Biochemist: The starting design is an antibody Fv against a DUF1876 domain-containing protein.

Target: MREWTVRVSIYESGDDTHAQAVLLGDSPQHLKAEGDSHRAPDDPVVPEIGDEVAAGRALRHLAERLLVTADDDIAAVTGEDAHVRRS

Starting Fv: VH: QVQLVQSGAEVKKPGASVKVSCKASGYIFDFIDINWVRQAPGQGLEWMGWIIIQDGETNYAQKVQGRVTMTADTSTSTAYMDLRSLRSDDTAVYYCARESYTDDGVSIGGMAVWGQGTTVTVSS VL: DIVMTQTPLSLSVTPGQPASISCKSSQSLRNEFRITALYWYLQKPGQPPQLLIYEASNRLSGVPDRFSGSGSGTDFTLKISRVEAEDVGIYYCMQERQDPFTFGQGTKVEIK

Backbone model:
Amino acid sequence: MREWTVRVSIYESGDDTHAQAVLLGDSPQHLKAEGDSHRAPDDPVVPEIGDEVAAGRALRHLAERLLVTADDDIAAVTGEDAHVRRS
Amino acid sequence: QVQLVQSGAEVKKPGASVKVSCKASGYIFDFIDINWVRQAPGQGLEWMGWIIIQDGETNYAQKVQGRVTMTADTSTSTAYMDLRSLRSDDTAVYYCARESYTDDGVSIGGMAVWGQGTTVTVSS
Amino acid sequence: DIVMTQTPLSLSVTPGQPASISCKSSQSLRNEFRITALYWYLQKPGQPPQLLIYEASNRLSGVPDRFSGSGSGTDFTLKISRVEAEDVGIYYCMQERQDPFTFGQGTKVEIK
Repeated sequence: MREWTVRVSIYESGDDTHAQAVLLGDSPQHLKAEGDSHRAPDDPVVPEIGDEVAAGRALRHLAERLLVTADDDIAAVTGEDAHVRRS
Repeated sequence: QVQLVQSGAEVKKPGASVKVSCKASGYIFDFIDINWVRQAPGQGLEWMGWIIIQDGETNYAQKVQGRVTMTADTSTSTAYMDLRSLRSDDTAVYYCARESYTDDGVSIGGMAVWGQGTTVTVSS
Repeated sequence: DIVMTQTPLSLSVTPGQPASISCKSSQSLRNEFRITALYWYLQKPGQPPQLLIYEASNRLSGVPDRFSGSGSGTDFTLKISRVEAEDVGIYYCMQERQDPFTFGQGTKVEIK
């Protein structure tokens, strides 16, 4: 069994929420992604929504990075273009 | 705009210490590690170490181990590099640097944003 | 430590001609996430280094497309398809696969 750990950090400032997702590894270069959200003036003041959106975007960017890496590895092995399904 | 602004030039005698500051702006300071790199006159680039801002963890190059301390003050978004027991071969330009993100929000590693450099001259 | 070896150390190029710089690492730069932690910098006179290529082959936003990086494992190349006067300076490869981060010796590119 192989286990990966992702740490998500959330920072709120005014109407903005910022999140960072870090895929922890053994090398000093961890795989990192960030996501942001901004509360529009007419939106409800519910901090959890900003947290969910920012964190979700950070995690999505991280996941998309892994899928791009998988596409490249498959192409190198097969000698053909590859596309890993993103669902 | 993402910026790293360093303190001004220093002239020191052998045996003294120097503390270089690196003030960050335009991003969340806690999220991104700071590297320190130096360059002696006419020489190549030499990595000195990094600091993980979030928890203060550091790792130093062997050549400066025991003489360097890297710190950060998150309340002022400022990183510091303190080099003690200065020798003439510590004369160099000292840089702080950090990685950047793509438009898609993914880190690229490396050192995409550099401070302007701080010249430290150690003369006997 | 990972040793980074650049060749040539100096390169004199006629404007508009191609240039190629080799960087070899003493061990593989591919990390556990299958990312190749190899970076190329240009340092123009009197300036801090500027990042050109990240993760071996990706141009940083704003870097002209005449710059390209290639290679994997231990053998890497930076190519400039048509050298311009503004490309003068010292080029460095650098690895972040493991501590300590290490640079190549630098390749000085000049116009002749």

Numbering runs sequentially along each chain. How does the Fv sit?

Structural biologist: The structures and all effects on binding come from a model, with nothing measured. The heavy chain lies along the target's strands, pairing backbones with K32 and E34, while heavy-chain D33 and E99 form salt bridges to target K32. The light chain covers the target's G25 to Q29 loop and reaches its helical residues R65 and D73.

Biochemist: What happens with heavy-chain G105H in CDR-H3 and light-chain E32Q in CDR-L1?

Structural biologist: A predicted gain, so this variant becomes the baseline. Histidine keeps glycine's backbone hydrogen bond to target E34 and adds packing against E34 and H61. Glutamine trades bonds to target D26 and S27 for bonds to Q29, removing a negative charge beside D26. Either swap could be responsible.

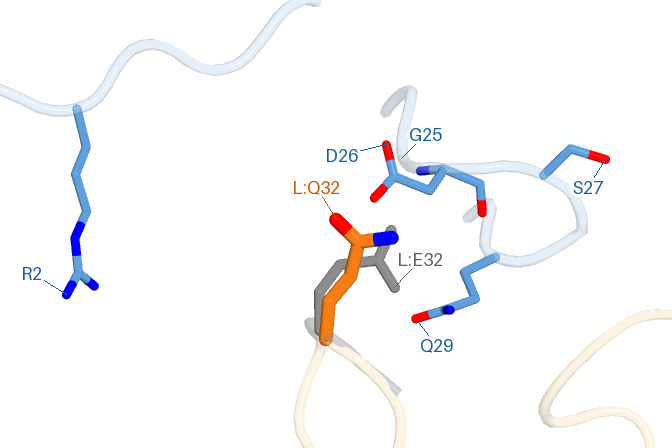
Light-chain E32Q, with the old side chain gray, the new one orange, and target G25, D26, S27 and Q29 blue. Throughout, dashed lines are the polar contacts of just the one model drawn; a bond that most other predictions lack is treated as absent in the text.

Biochemist: And heavy-chain D104W in CDR-H3 with light-chain I35L in CDR-L1?

Structural biologist: That comes out behind in the prediction. Tryptophan, like aspartate, only grazes target H61, so its bulk finds little use. Leucine leaves target R65 for L31 and T69, possibly a poor trade.

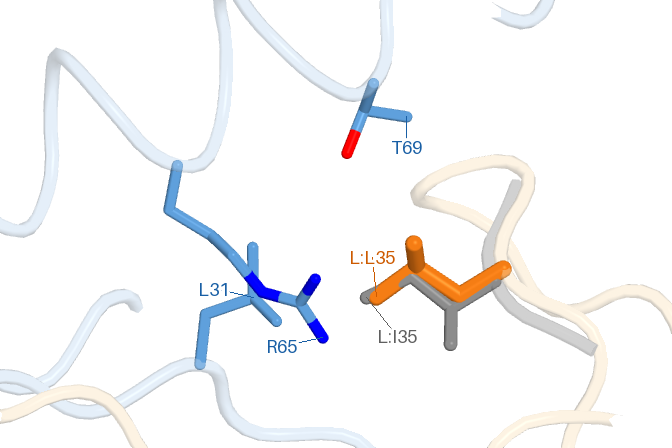
Light-chain I35L beside target L31, R65 and T69.

Biochemist: How about heavy-chain I32Y in CDR-H1 with light-chain Q32E?

Structural biologist: It is predicted to bind worse. Tyrosine hydrogen-bonds to target E34, where isoleucine merely brushed Q20. But glutamate abandons target Q29 and sits beside acidic D26 again, which suggests repulsion.

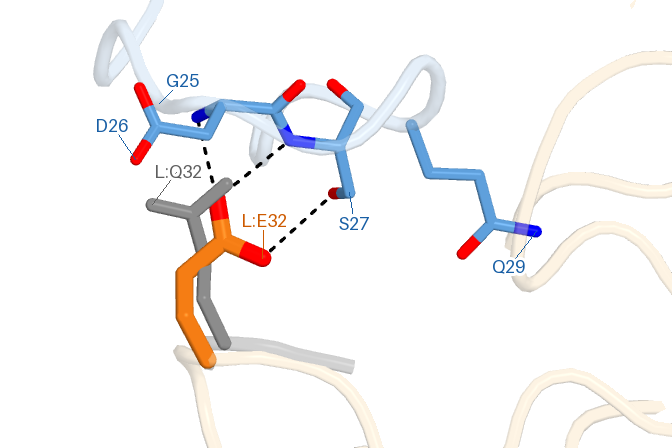
Light-chain Q32E with target G25, D26, S27 and Q29.

Biochemist: What do light-chain R30Q in CDR-L1 and E55L in CDR-L2 do?

Structural biologist: They give a predicted loss. Arginine's salt bridge to target D73 and glutamate's to R65 both disappear. The Fv also shifts, taking heavy-chain I28 off target Y11 and H18, so those charge pairs may help orient it.

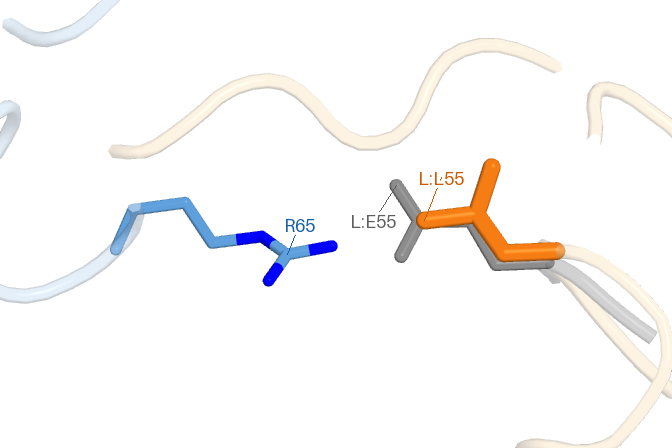
Light-chain E55L near target R65.

Biochemist: And heavy-chain S107D in CDR-H3 with light-chain I35L?

Structural biologist: The prediction puts it behind the baseline. Aspartate keeps serine's backbone bond and packing with target K32 but gains no salt bridge. Leucine again gives up target R65 and meets L31. Either the added charge or the altered packing may be the cost.

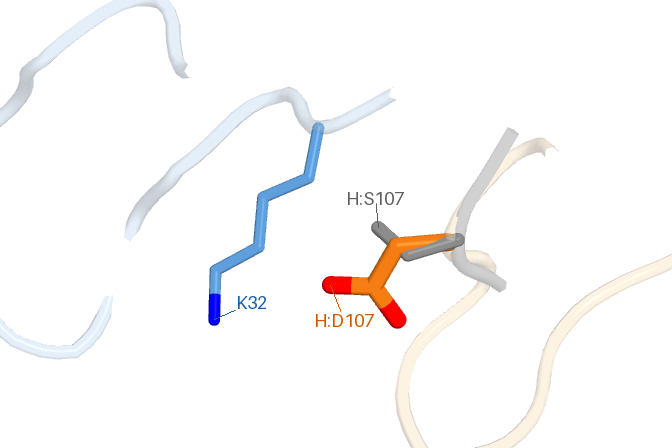
Heavy-chain S107D beside target K32.

Biochemist: What about heavy-chain Q54E in CDR-H2 with light-chain F33R in CDR-L1?

Structural biologist: Predicted binding is worse. Glutamate retains the bond to target S9 and adds a salt bridge to R7. Arginine stays against target L23 and bonds to the L24 backbone, but loses phenylalanine's contacts with G25 and Q29 through L31. This leucine-lined patch probably prefers a nonpolar ring.

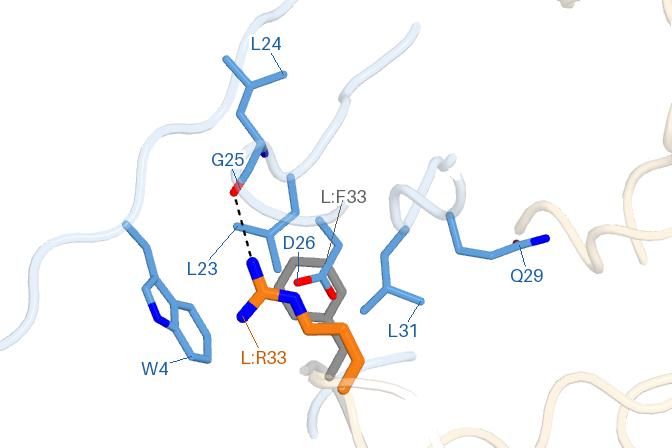
Light-chain F33R among target W4, L23, L24, G25, Q29 and L31.

Biochemist: How does heavy-chain D104G fare alone?

Structural biologist: About level in the prediction, so the baseline stays. Both residues scarcely reach target H61, suggesting that the aspartate contributes little.

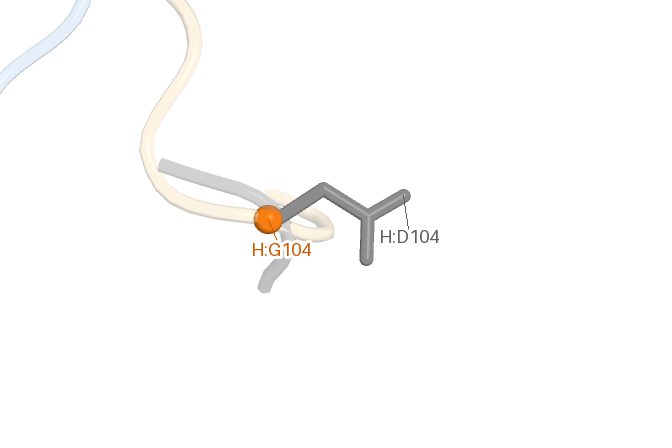
Heavy-chain D104G, with no target residue near enough to draw.

Biochemist: And heavy-chain F31L in CDR-H1?

Structural biologist: Predicted binding hardly changes. Leucine loses the ring's contacts with target S9, H18 and A19, but still rests against Y11 and Q20 and keeps the backbone bond to Q20. Those may be the contacts that matter.

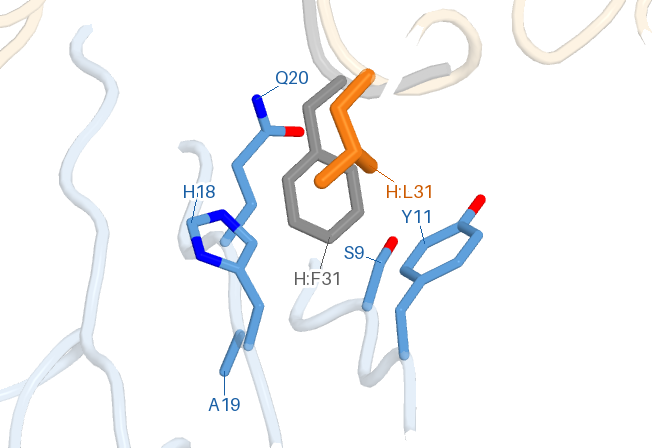
Heavy-chain F31L with target S9, Y11, H18, A19 and Q20.

Biochemist: What of heavy-chain Y101F in CDR-H3 with light-chain Q32E?

Structural biologist: Roughly a predicted tie. Removing the hydroxyl costs the bond to target Q20, while the ring stays against K32, A33 and E34. Glutamate moves from target Q29 to bond with S27 and the D26 backbone, this time without the like charges coming close.

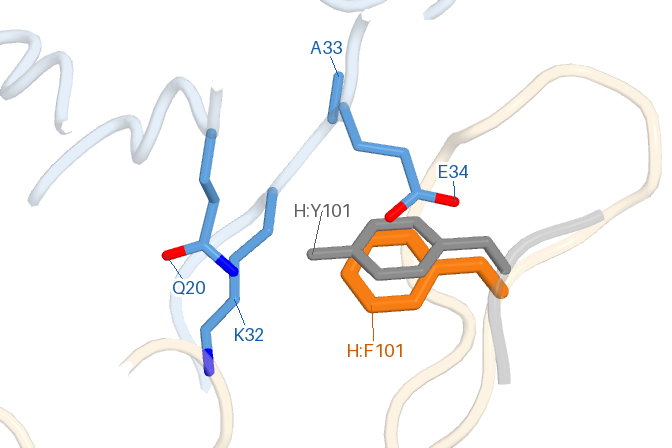
Heavy-chain Y101F beside target Q20, K32, A33 and E34.

Biochemist: And light-chain E96Q with F101Y, both in CDR-L3?

Structural biologist: The prediction is essentially unchanged. Glutamine meets target Q29, where glutamate only skimmed P28, and either ring lies against P28. Light-chain N31 and Q32 meanwhile lose contacts with target Q29, perhaps offsetting the addition.

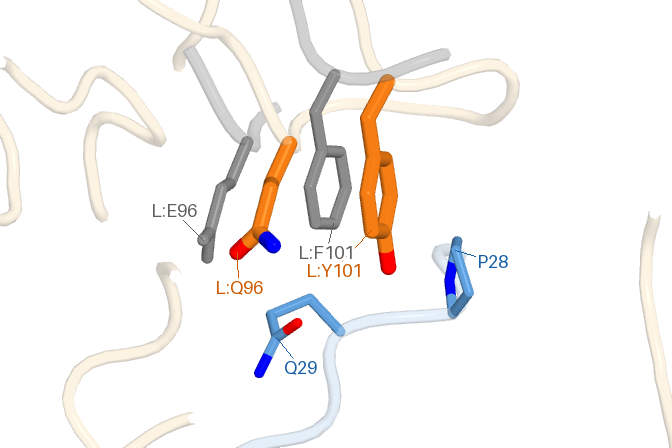
Light-chain F101Y and E96Q near target P28 and Q29.

Biochemist: How about heavy-chain D33E in CDR-H1 with light-chain R97L in CDR-L3?

Structural biologist: It is predicted to bind about as well as the baseline. The longer acid preserves the salt bridge to target K32. Arginine had little contact with target P28 or Q29, and leucine bonds to Q29 only through its own backbone.

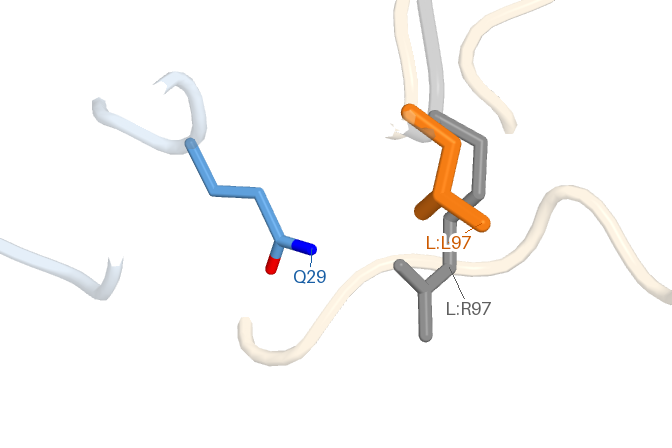
Light-chain R97L beside target Q29.

Biochemist: What does heavy-chain Y101N do?

Structural biologist: It comes out level in the prediction and, like the other ties, is not kept. Asparagine replaces tyrosine's packing and its bond to target Q20 with a bond to E34. The ring appears dispensable.

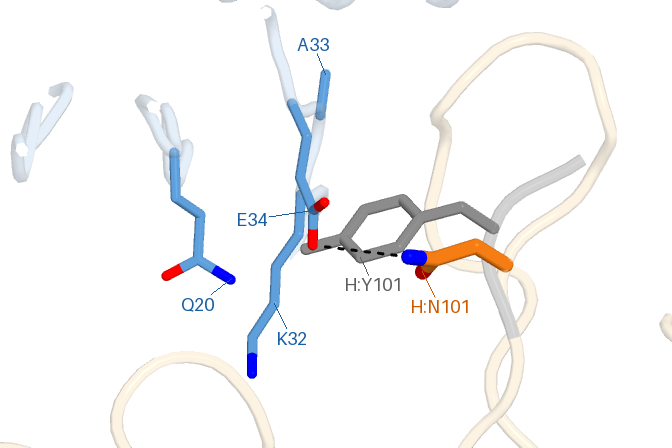
Heavy-chain Y101N with target Q20, K32, A33 and E34.

Biochemist: And light-chain R34T in CDR-L1?

Structural biologist: This variant comes out ahead in the prediction and becomes the baseline. Threonine stays against target D73, with a hydrogen bond replacing the salt bridge, while light-chain F33 gains contact with target W4 and L24. The shorter side chain may let the neighbouring ring settle more snugly.

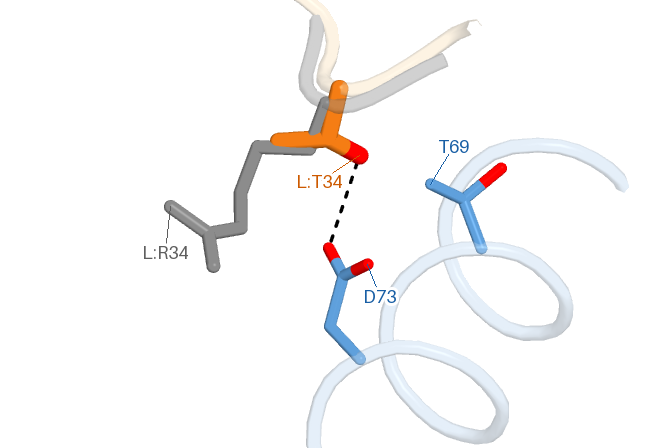
Light-chain R34T near target T69 and D73.

Biochemist: What happens with heavy-chain F31M and light-chain E96T?

Structural biologist: It is predicted to bind better, and both swaps join the baseline. Methionine, like leucine, keeps only target Y11 and Q20 from phenylalanine's footprint. Threonine, replacing a largely idle glutamate, nestles against target Q29 and hydrogen-bonds to it. The heavy-chain G110 backbone also bonds to Q29, while light-chain Q32 turns toward target D26. That rearrangement may help, though neither swap is isolated.

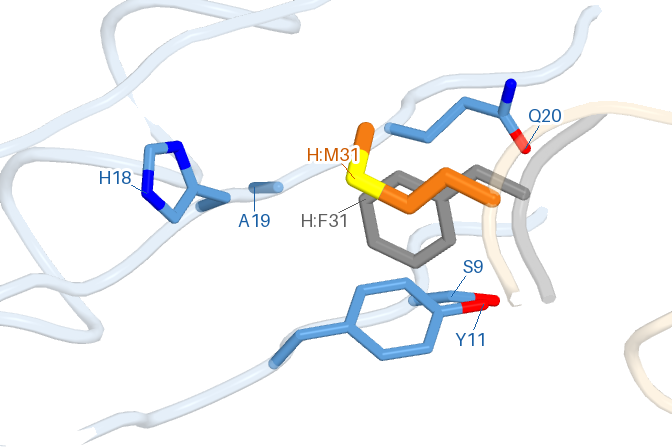
Heavy-chain F31M among target S9, Y11, H18, A19 and Q20.

Biochemist: And light-chain F33W together with Q98W in CDR-L3?

Structural biologist: A predicted loss. Light-chain W33 covers the same target residues as phenylalanine: W4, L23, L24, G25 and L31. Light-chain position 98 remains at the fringe of target P28, and its neighbour D99 loses contact with that proline. These small changes don't clearly explain the result.

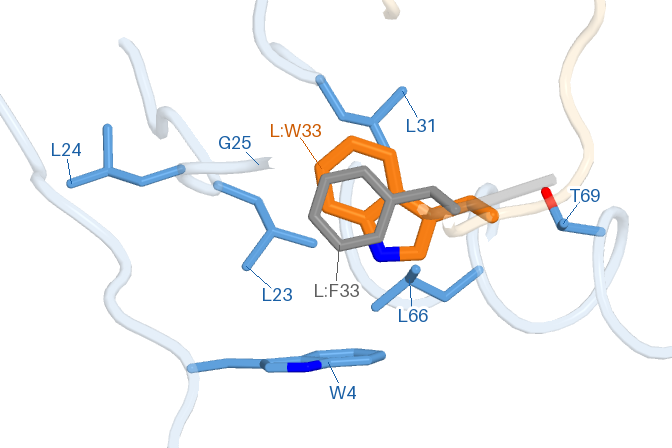
Light-chain F33W with target W4, L23, L24, G25 and L31.

Biochemist: What about heavy-chain G110A in CDR-H3 with light-chain D99N in CDR-L3?

Structural biologist: That pair falls behind in the prediction. Asparagine keeps target P28 and adds a bond to S27. However, heavy-chain position 110 and light-chain T96 lose their bonds to target Q29, and light-chain Q32 swings back to it from D26. Alanine's methyl may disturb this arrangement, but asparagine could contribute too.

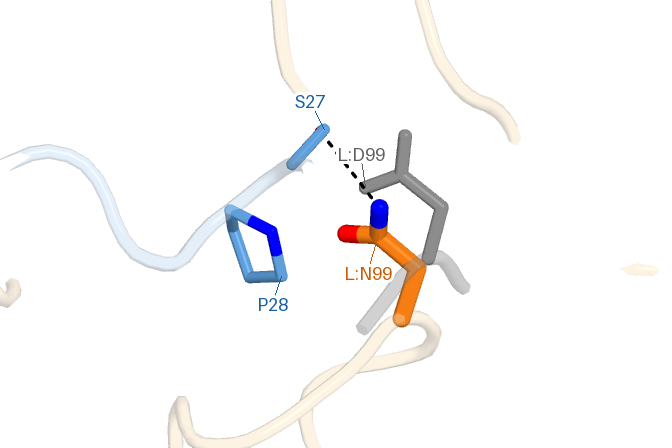
Light-chain D99N beside target S27 and P28.

Biochemist: How does light-chain Q32E do by itself?

Structural biologist: It is predicted to bind worse. Glutamate still meets target G25 and bonds to the D26 backbone, but brings a negative charge close to that aspartate. Light-chain R97 also loses its bond to the target D26 backbone. With side-chain shape nearly unchanged, repulsion is the likely reason.

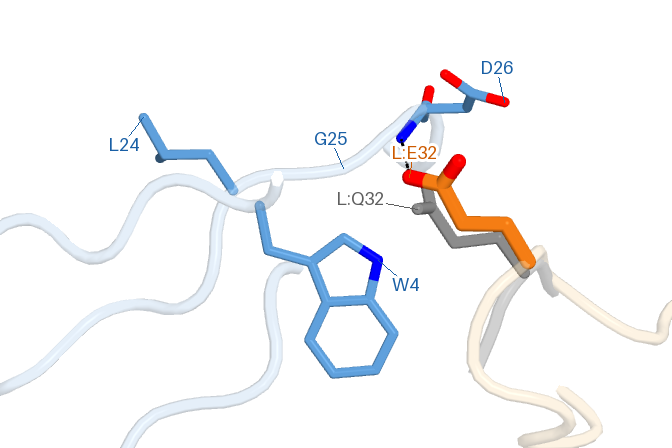
Light-chain Q32E near target W4, L24, G25 and D26.

Biochemist: And light-chain I35F?

Structural biologist: The result is a predicted loss. The ring keeps target L31 and R65 and adds T69, but light-chain F33 loses target L31, and heavy-chain D33 loses its salt bridge to target K32. The extra bulk may displace useful contacts.

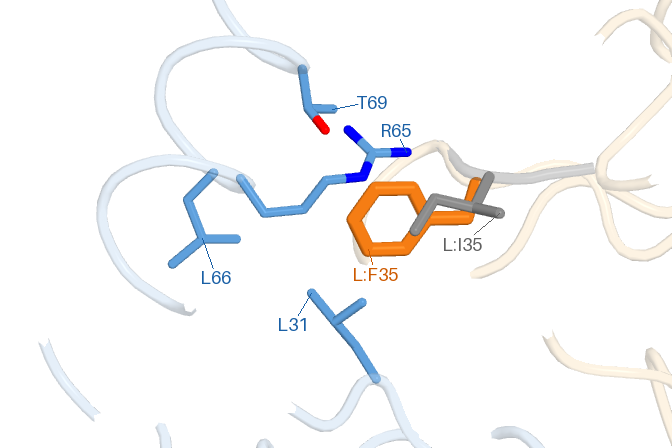
Light-chain I35F with target L31, R65, L66 and T69.

Biochemist: Which design is best overall?

Structural biologist: The one carrying heavy-chain F31M and G105H with light-chain E32Q, R34T and E96T. It is predicted to bind far better than the start, with a confidently modelled interface.

Final Fv: VH: QVQLVQSGAEVKKPGASVKVSCKASGYIFDMIDINWVRQAPGQGLEWMGWIIIQDGETNYAQKVQGRVTMTADTSTSTAYMDLRSLRSDDTAVYYCARESYTDDHVSIGGMAVWGQGTTVTVSS VL: DIVMTQTPLSLSVTPGQPASISCKSSQSLRNQFTITALYWYLQKPGQPPQLLIYEASNRLSGVPDRFSGSGSGTDFTLKISRVEAEDVGIYYCMQTRQDPFTFGQGTKVEIK

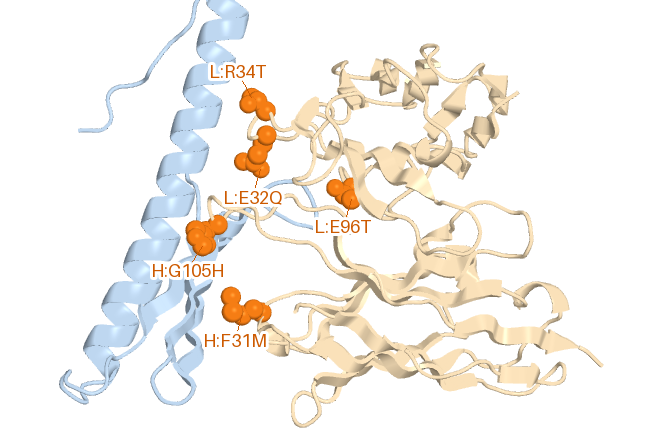
The whole final complex, with the target pale blue, the binder pale orange, and side chains that differ from the start as orange spheres.

Biochemist: So what does this target want from a binder?

Structural biologist: Along the target's strands, the predictions favor backbone pairing through heavy-chain H105 and S107, with acids at heavy-chain 33 and 99 facing target K32. Heavy-chain 31 can be a nonaromatic hydrophobic residue, and heavy-chain 101 and 104 tolerate smaller side chains.

Around the target's loop, they favor neutral glutamine at light-chain 32, phenylalanine at light-chain 33, and small residues beside target Q29: light-chain T96 and heavy-chain G110. At the helix, they favor light-chain R30 and E55 opposite target D73 and R65, with compact, polar T34 and branched I35 on the same chain. Several of these preferences rest on paired swaps.

They argue against an acid close to target D26, removing both helix salt bridges, or enlarging light-chain 35. Variants with arginine or tryptophan at light-chain 33, or leucine at 35, also fall behind in the prediction, so judge each new contact by what it displaces.